# Designing a minibinder for a CoA-binding domain

The target is a CoA-binding domain-containing protein from an unclassified Marinobacterium, possibly just one domain of it.

Target sequence: MLDKILNAFRNSKWRGSSFIIVGIDFVEHQLAQALLERGGKIIAFIDDEPWSHKTEMLGAPLRYPSEIEALAQRHDVQAVVTFNQRAELLPDECIQQLSSMNIPTVQMDPNLSLEEQLNTISSTLASYEQK

The site centres on target Trp51, with Pro50, Ile24, Phe26 and Met57 adding nonpolar surface. It also includes the charged Asp25, Glu49 and Lys54, and a strand running through Thr55 and Glu56.

Starting binder, 63 residues: SYALNLPALLALRSIYRAAGGDSEETLEAVRYIYENAPLTDEEREQVRKMVLIFEELVEEENQ

The predicted pose of the binder on its target:
């Protein structure tokens, strides 16, 4: 009984939180899967190749970088996460627009453990709530 | 939209880039793989989706 309650609490940490993840490589897939397992939602993955926008991964569509702002606004996105290697897909103008909507962009180090990545997101969201 | 698992999505990206981003060349390649590669049933279903994706993309580009 107690173990089931504690596991359910852990697995609900990200309930009500929605994310956009920039990129479609292993590190993006792994983080997305961890968020989903913890009750989070992936609104979209971001990729710039035409074929990818006919696909979905982990139940979320792949969308163009130009769609980020509209998706973030429409779906009440909590953060946009990019790994350093795909930062080019998230231009400064988009980051500034997201910031004006109180939506942080999290630049993730792919060498962090998964738990460290999740903690980075938590810390970023906490600092935005204090503004 | 077509649900691809991660290995299939990365494979399609590799094929597309090897084709220099050419949709017709990619279509030819994924069709060849579908017809000739020793695929499991699940792999064959993923490659079938790749063919459908590129049939649609080529059709759109010819409009």
């Amino acid at each position: 009984m107690l173990d089931k309650i504690l596991n359910a609490f852990r697995n609900s940490k990200w309930r009500g939180s929605s994310f956009i993840i920039v990129g479609i490589d292993f590190v993006e897939h792994q983080l997305a899967q961890a968020l989903l397992e913890r009750g989070g939602k992936i609104i979209a993955f971001i990729d710039d190749e035409p074929w990818s926008h006919k696909t979905e991964m982990l139940g979320a569509p792949l969308r163009y970088p130009s769609e980020i702002e509209a998706l973030a606004q429409r779906h009440d996105v909590q953060a946009v996460v990019t790994f350093n290697q795909r930062a080019e897909l998230l231009p400064d103008e988009c980051i500034q627009q997201l910031s004006s909507m109180n939506i942080p962009t999290v630049q993730m180090d792919p060498n962090l453990s998964l738990e460290e990545q999740l903690n980075t997101i938590s810390s970023t969201l906490a600092s935005y709530e204090q503004k | 939209s077509y649900a691809l698992n991660l290995p299939a999505l990365l494979a399609l990206r590799s094929i597309y880039r090897a084709a220099g981003g050419d949709s017709e060349e990619t279509l030819e390649a994924v069709r060849y793989i579908y017809e000739n590669a020793p695929l499991t049933d699940e792999e064959r279903e993923q490659v079938r989706k790749m063919v459908l994706i590129f049939e649609e993309l080529v059709e759109e580009e010819n409009q």

The binder meets this site with its opening loop and its first and third helices. Each design makes replacements in the template, meaning the best design so far. All structures and binding outcomes here are computed predictions, not measurements.

## 1. Y2Q/E56Y

Problem: In the binder's opening loop, Tyr2 forms backbone hydrogen bonds with target Lys54 and Glu56. The binder's own Glu56, in helix 3, makes a salt bridge with that lysine. Is Y2Q/E56Y an improvement over the template?

Solution: No, it is predicted to be a large step backward. No reliable bound arrangement emerges. Removing the negative charge may contribute, but the two replacements cannot be judged separately.

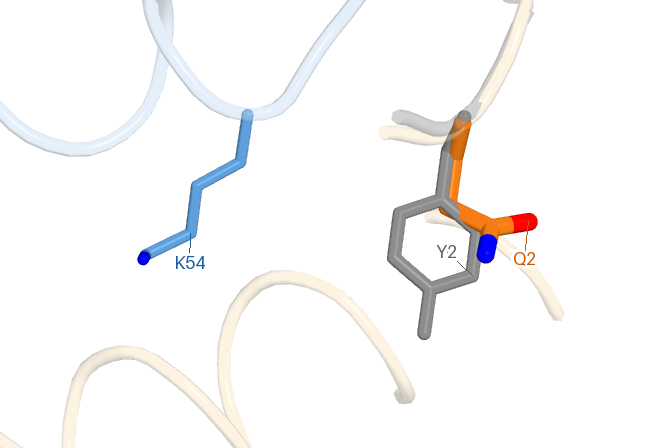
Y2Q beside target Lys54, with the old side chain gray, the new one orange and the target blue. Only one of the repeated predictions is pictured each time, with dashes for its possible hydrogen bonds; the text follows the consensus of the predictions, so the two can differ.

## 2. Y2L/F54L

Problem: Binder Tyr2 pairs with the target backbone, while Phe54 in helix 3 rests against target Trp51. Can you tell whether Y2L/F54L makes a weaker binder?

Solution: Yes, a weaker one in the prediction. Leu2 trades the original backbone bonds for one to target Thr55, Leu54 hardly reaches Trp51, and binder Glu56 loses its salt bridge. Any of these could explain the decline.

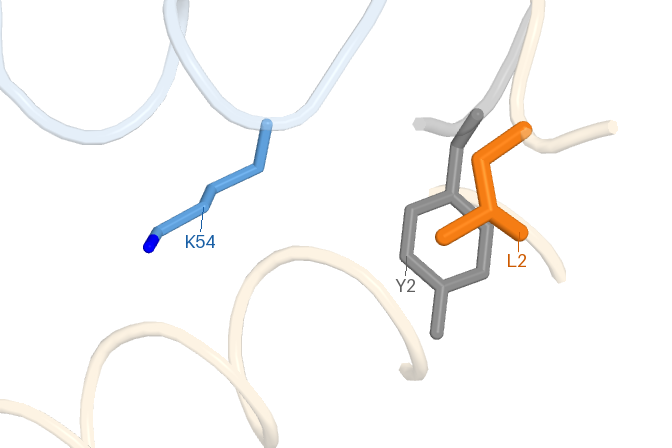
Y2L beside target Lys54.

## 3. Y2M

Problem: Now only binder Tyr2 changes, with its backbone bonds to target Lys54 and Glu56. Is Y2M going to bind worse?

Solution: Yes, it is expected to bind far worse. Met2 keeps the bond to target Glu56 but exchanges Lys54 for Thr55. Tyrosine may help position the loop, although this modest rearrangement does not explain so large a loss.

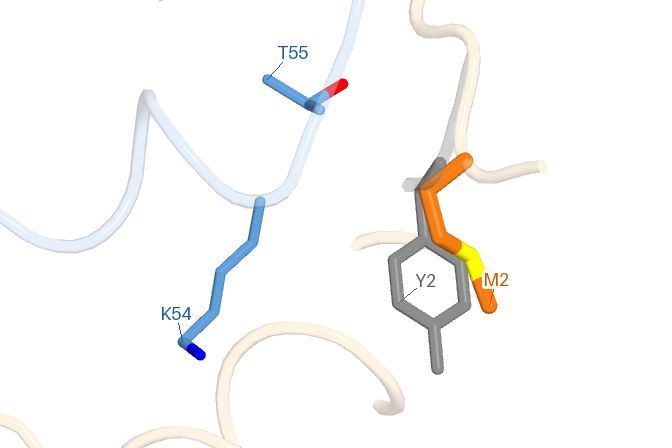
Y2M with target Lys54 and Thr55.

## 4. E60W

Problem: Glu60, in binder helix 3, forms a salt bridge with target Lys54. How would you rate E60W: helpful, harmful or neutral?

Solution: It harms predicted binding. Trp60 finds no lasting contact, so the binder apparently gives up a useful charge pair for nothing.

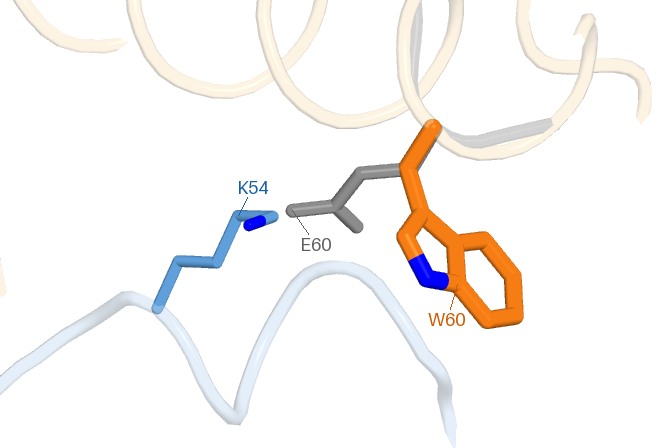
E60W beside target Lys54.

## 5. A3K/L10H

Problem: Binder Ala3 lies against target Glu56, and Leu10 in helix 1 grazes target Ile24 and Asp25. Does A3K/L10H weaken or strengthen the association?

Solution: Neither, as modelled, so the template stays. Lys3 still touches Glu56, and His10 hydrogen-bonds to the Ile24 backbone and leans on Asp25. However, binder Leu4 loses its hold on the target strand, and Leu6 leaves target Phe26. Gains and losses plausibly cancel.

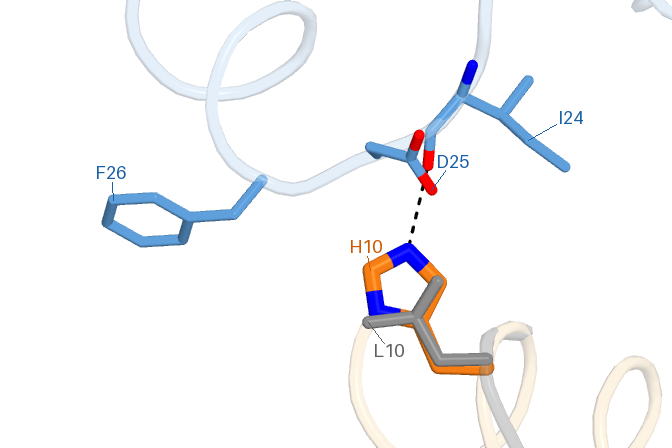
L10H with target Ile24, Asp25 and Phe26.

## 6. S1A/L10F/L57H

Problem: Binder Ser1 touches target Thr55, Leu10 skims target Ile24 and Asp25, and Leu57 in helix 3 nestles against target Pro50, Trp51 and Lys54. Would S1A/L10F/L57H bind any differently from the template?

Solution: Yes, far more weakly by prediction, with no dependable placement on the target. A polar histidine may suit leucine's nonpolar niche poorly, though either accompanying replacement could also be responsible.

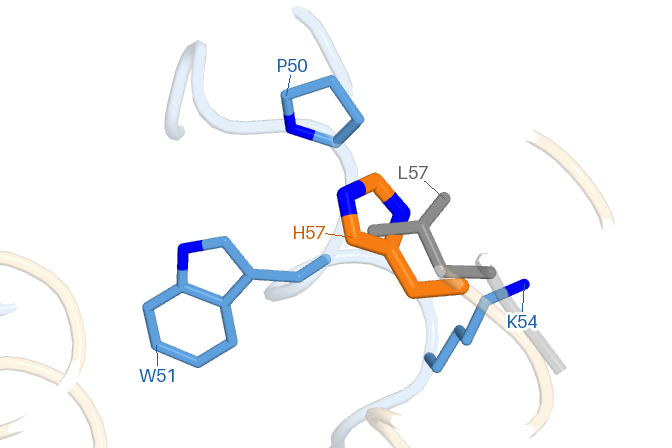
L57H with target Pro50, Trp51 and Lys54.

## 7. L9N

Problem: Leu9, in binder helix 1, sits among target Ile24, Trp51 and Met57. Does L9N improve on the template?

Solution: No, computed binding takes a long step backward. Asn9 only brushes those three residues, and binder Leu4 loses its backbone bond to target Glu56. Asparagine is probably too polar, and a little too small, for this hydrophobic pocket.

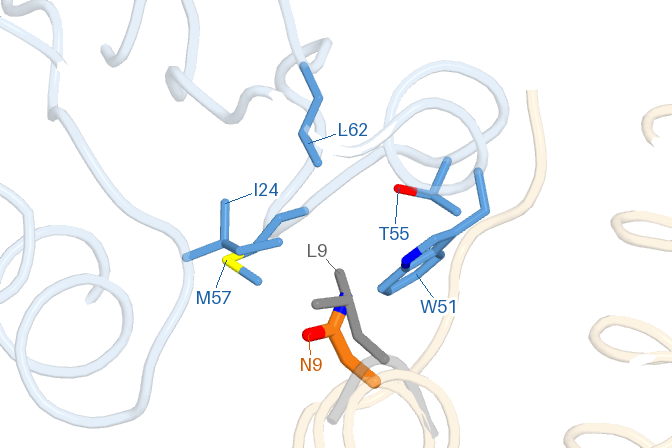
L9N with target Ile24, Trp51, Thr55, Met57 and Leu62.

## 8. R13L/L57R

Problem: Arg13, in binder helix 1, forms a salt bridge with target Asp25 and lies on Trp51. Binder Leu57 covers target Pro50, Trp51 and Lys54. Might R13L/L57R make a weaker binder?

Solution: Yes, a much weaker one is predicted, and its position on the target is uncertain. Plausibly the pair removes a favorable charge pairing while putting a positive charge near target Lys54.

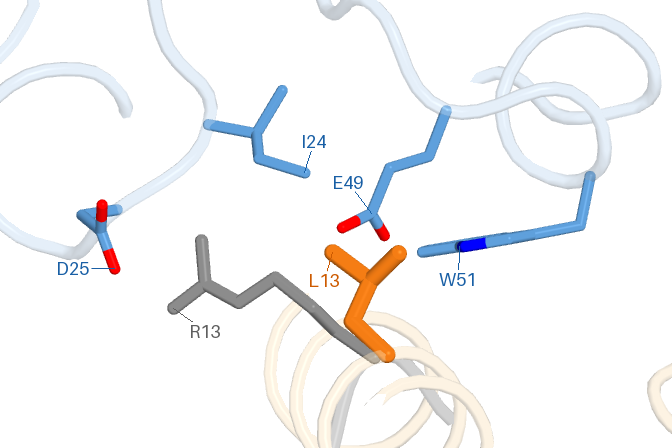
R13L laid onto the template's pose, with target Ile24, Asp25, Glu49 and Trp51.

## 9. L9I

Problem: Consider binder Leu9 again, between target Ile24, Trp51 and Met57. Is L9I going to bind worse?

Solution: No, it is predicted to bind better, and it becomes the template. Ile9 touches the same three residues, so the contacts alone give no explanation. Its different branching may fit more snugly while keeping the hydrophobic character that asparagine lacks.

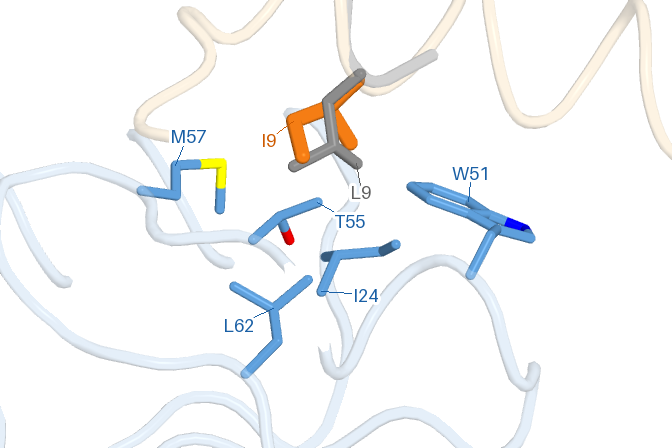
L9I with target Ile24, Trp51, Thr55, Met57 and Leu62.

## 10. A3T/I9V/Y16Q

Problem: Binder Ala3 touches target Glu56, Ile9 occupies the hydrophobic pocket, and Tyr16 in helix 1 spans target Glu49, Pro50 and Trp51. Does A3T/I9V/Y16Q help, hurt or make no difference?

Solution: It hurts modelled binding greatly, leaving no trustworthy bound structure. Smaller side chains at positions 9 and 16 could both reduce packing around Trp51, but no replacement is isolated here.

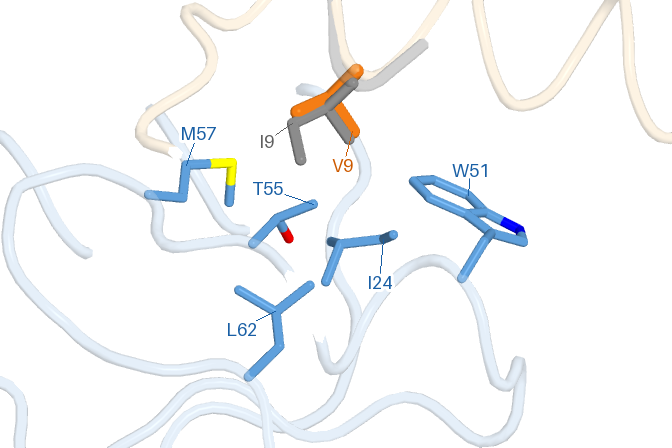
I9V with target Ile24, Trp51, Thr55, Met57 and Leu62.

## 11. L6F/L12I

Problem: In binder helix 1, Leu6 meets target Phe26 and His29, and Leu12 meets target Trp51. Does L6F/L12I weaken or strengthen the association?

Solution: It strengthens the predicted association, and both replacements enter the template. Phe6 keeps the old partners and also reaches target Asp25 and Met57, while Ile12 stays on Trp51. The ring's wider coverage is a plausible cause, though the gain belongs to the pair.

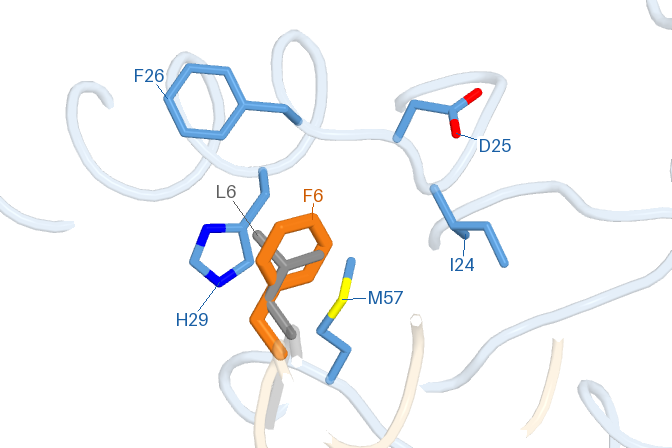
L6F with target Ile24, Asp25, Phe26, His29 and Met57.

## 12. A3P/S14E

Problem: Binder Ala3 now only grazes target Glu56, and Ser14 in helix 1 has no stable target partner. Would A3P/S14E change binding?

Solution: Yes, it is expected to weaken it. Pro3 rests on target Glu56 and Glu14 finds no partner. Binder Tyr2 and Leu4 lose their backbone bonds to that Glu56, bonding to Thr55 instead. Proline's rigidity may distort the strand pairing.

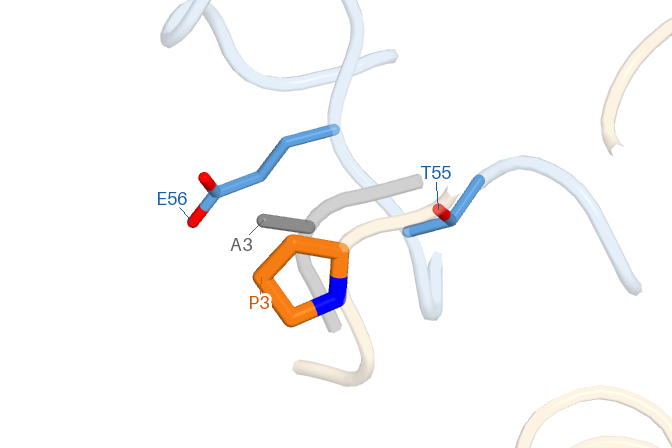
A3P with target Thr55 and Glu56.

## 13. Y2H/L4S

Problem: Binder Tyr2 and Leu4 both hydrogen-bond to the target backbone, and Leu4 also lies against target Thr55. Is Y2H/L4S an improvement over the template?

Solution: No, it is a major predicted setback. His2 has no persistent contact, and Ser4 merely skims target His29. The loop appears to slip from the strand, despite a new bond from binder Asn5 to the backbone of target Glu56.

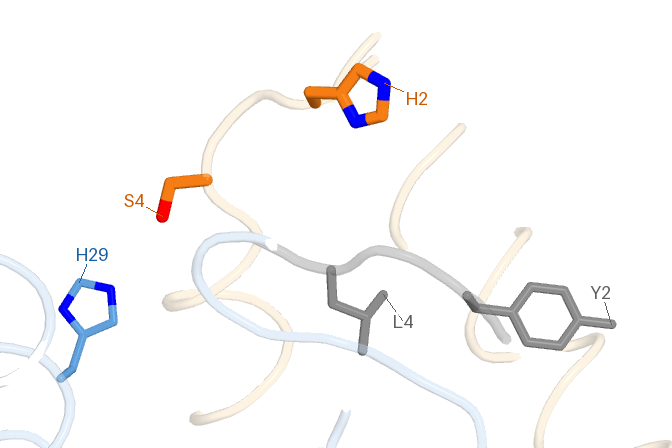
Y2H/L4S with target His29, the old binder laid onto the new pose.

## 14. Y2E/A3R/F6Y

Problem: Binder Tyr2 pairs with the target backbone, Ala3 brushes target Glu56, and Phe6 covers target Asp25, Phe26, His29 and Met57. Would you say Y2E/A3R/F6Y makes a weaker binder?

Solution: Yes, weaker as computed. Glu2 keeps both backbone bonds, Arg3 makes only glancing contacts, and Tyr6 adds hydrogen bonds to the backbone of target Ile24, Asp25 and Phe26. These contacts leave the loss unexplained. Burying the hydroxyl may be costly, or the binder may miss Tyr2.

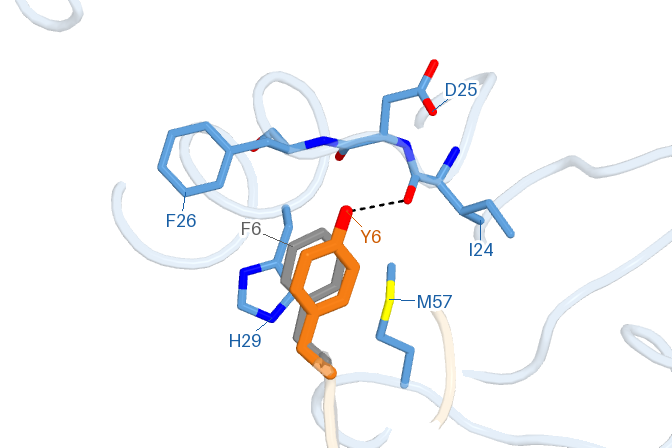
F6Y with target Ile24, Asp25, Phe26, His29 and Met57.

## 15. A3K/R13F/E60A

Problem: Binder Ala3 lightly touches target Glu56, while binder Arg13 and Glu60 form salt bridges with target Asp25 and Lys54, respectively. Is A3K/R13F/E60A going to bind worse?

Solution: Yes, far worse in the prediction, with no convincing complex. Removing two salt bridges at once is a likely reason, consistent with the earlier designs that replace Arg13 or Glu60.

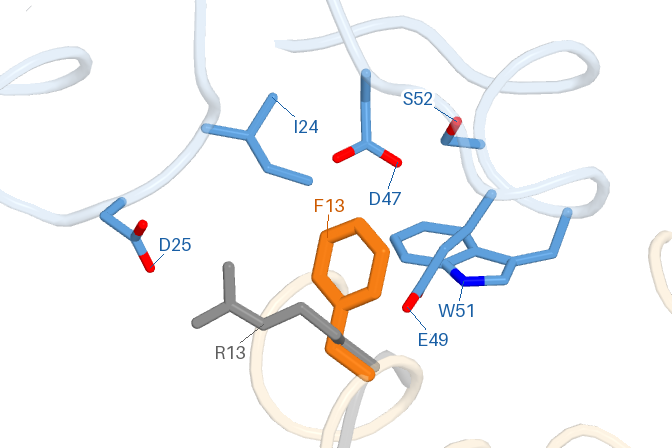
R13F laid onto the template's pose, with target residues including Asp25, Glu49 and Trp51.

## 16. L4F/E24R/A37G

Problem: Binder Leu4 contacts target Thr55 and pairs with the backbone of target Glu56. Binder Glu24 in helix 2 and Ala37 in a loop have no regular target contact. Is L4F/E24R/A37G helpful, harmful or neutral?

Solution: It helps predicted binding, and all three replacements are kept. Phe4 preserves both interactions, while Arg24 and Gly37 remain unengaged. Binder Ala3 settles against target Glu56 as Ser1 lets go of it. The larger ring may cover Thr55 better, but indirect effects of the other two replacements remain possible.

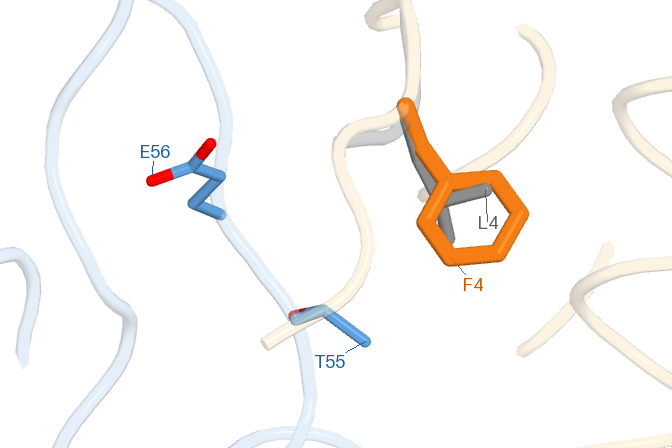
L4F with target Thr55 and Glu56.

## What this target wants

Design 16 is the best overall, carrying L4F/L6F/L9I/L12I/E24R/A37G. It is predicted to bind far better than the starting binder, through a confidently modelled interface.

Final sequence: SYAFNFPAILAIRSIYRAAGGDSRETLEAVRYIYENGPLTDEEREQVRKMVLIFEELVEEENQ

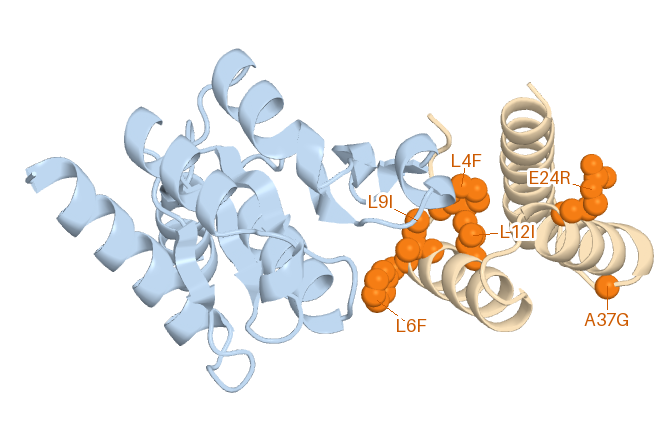
The final complex, with the target pale blue, the binder pale orange and side chains that differ from the start as orange spheres.

The predictions favor a nonpolar cradle around target Trp51, built from binder Ile9, Ile12, Tyr16, Ile53, Phe54 and Leu57. Position 9 gives the clearest evidence: isoleucine beats leucine, and asparagine fares far worse. Phenylalanine appears to suit positions 4 and 6, although each arrives alongside other replacements.

Around this core, the predictions favor complementary charges: binder Arg13 and Arg17 facing target Asp25 and Glu49, and binder Glu56 and Glu60 facing target Lys54. They also favor an opening loop that keeps Tyr2 and pairs with the target backbone through positions 2 and 4. They argue against disturbing that pairing, removing salt bridges, or making the residues around target Trp51 smaller or more polar.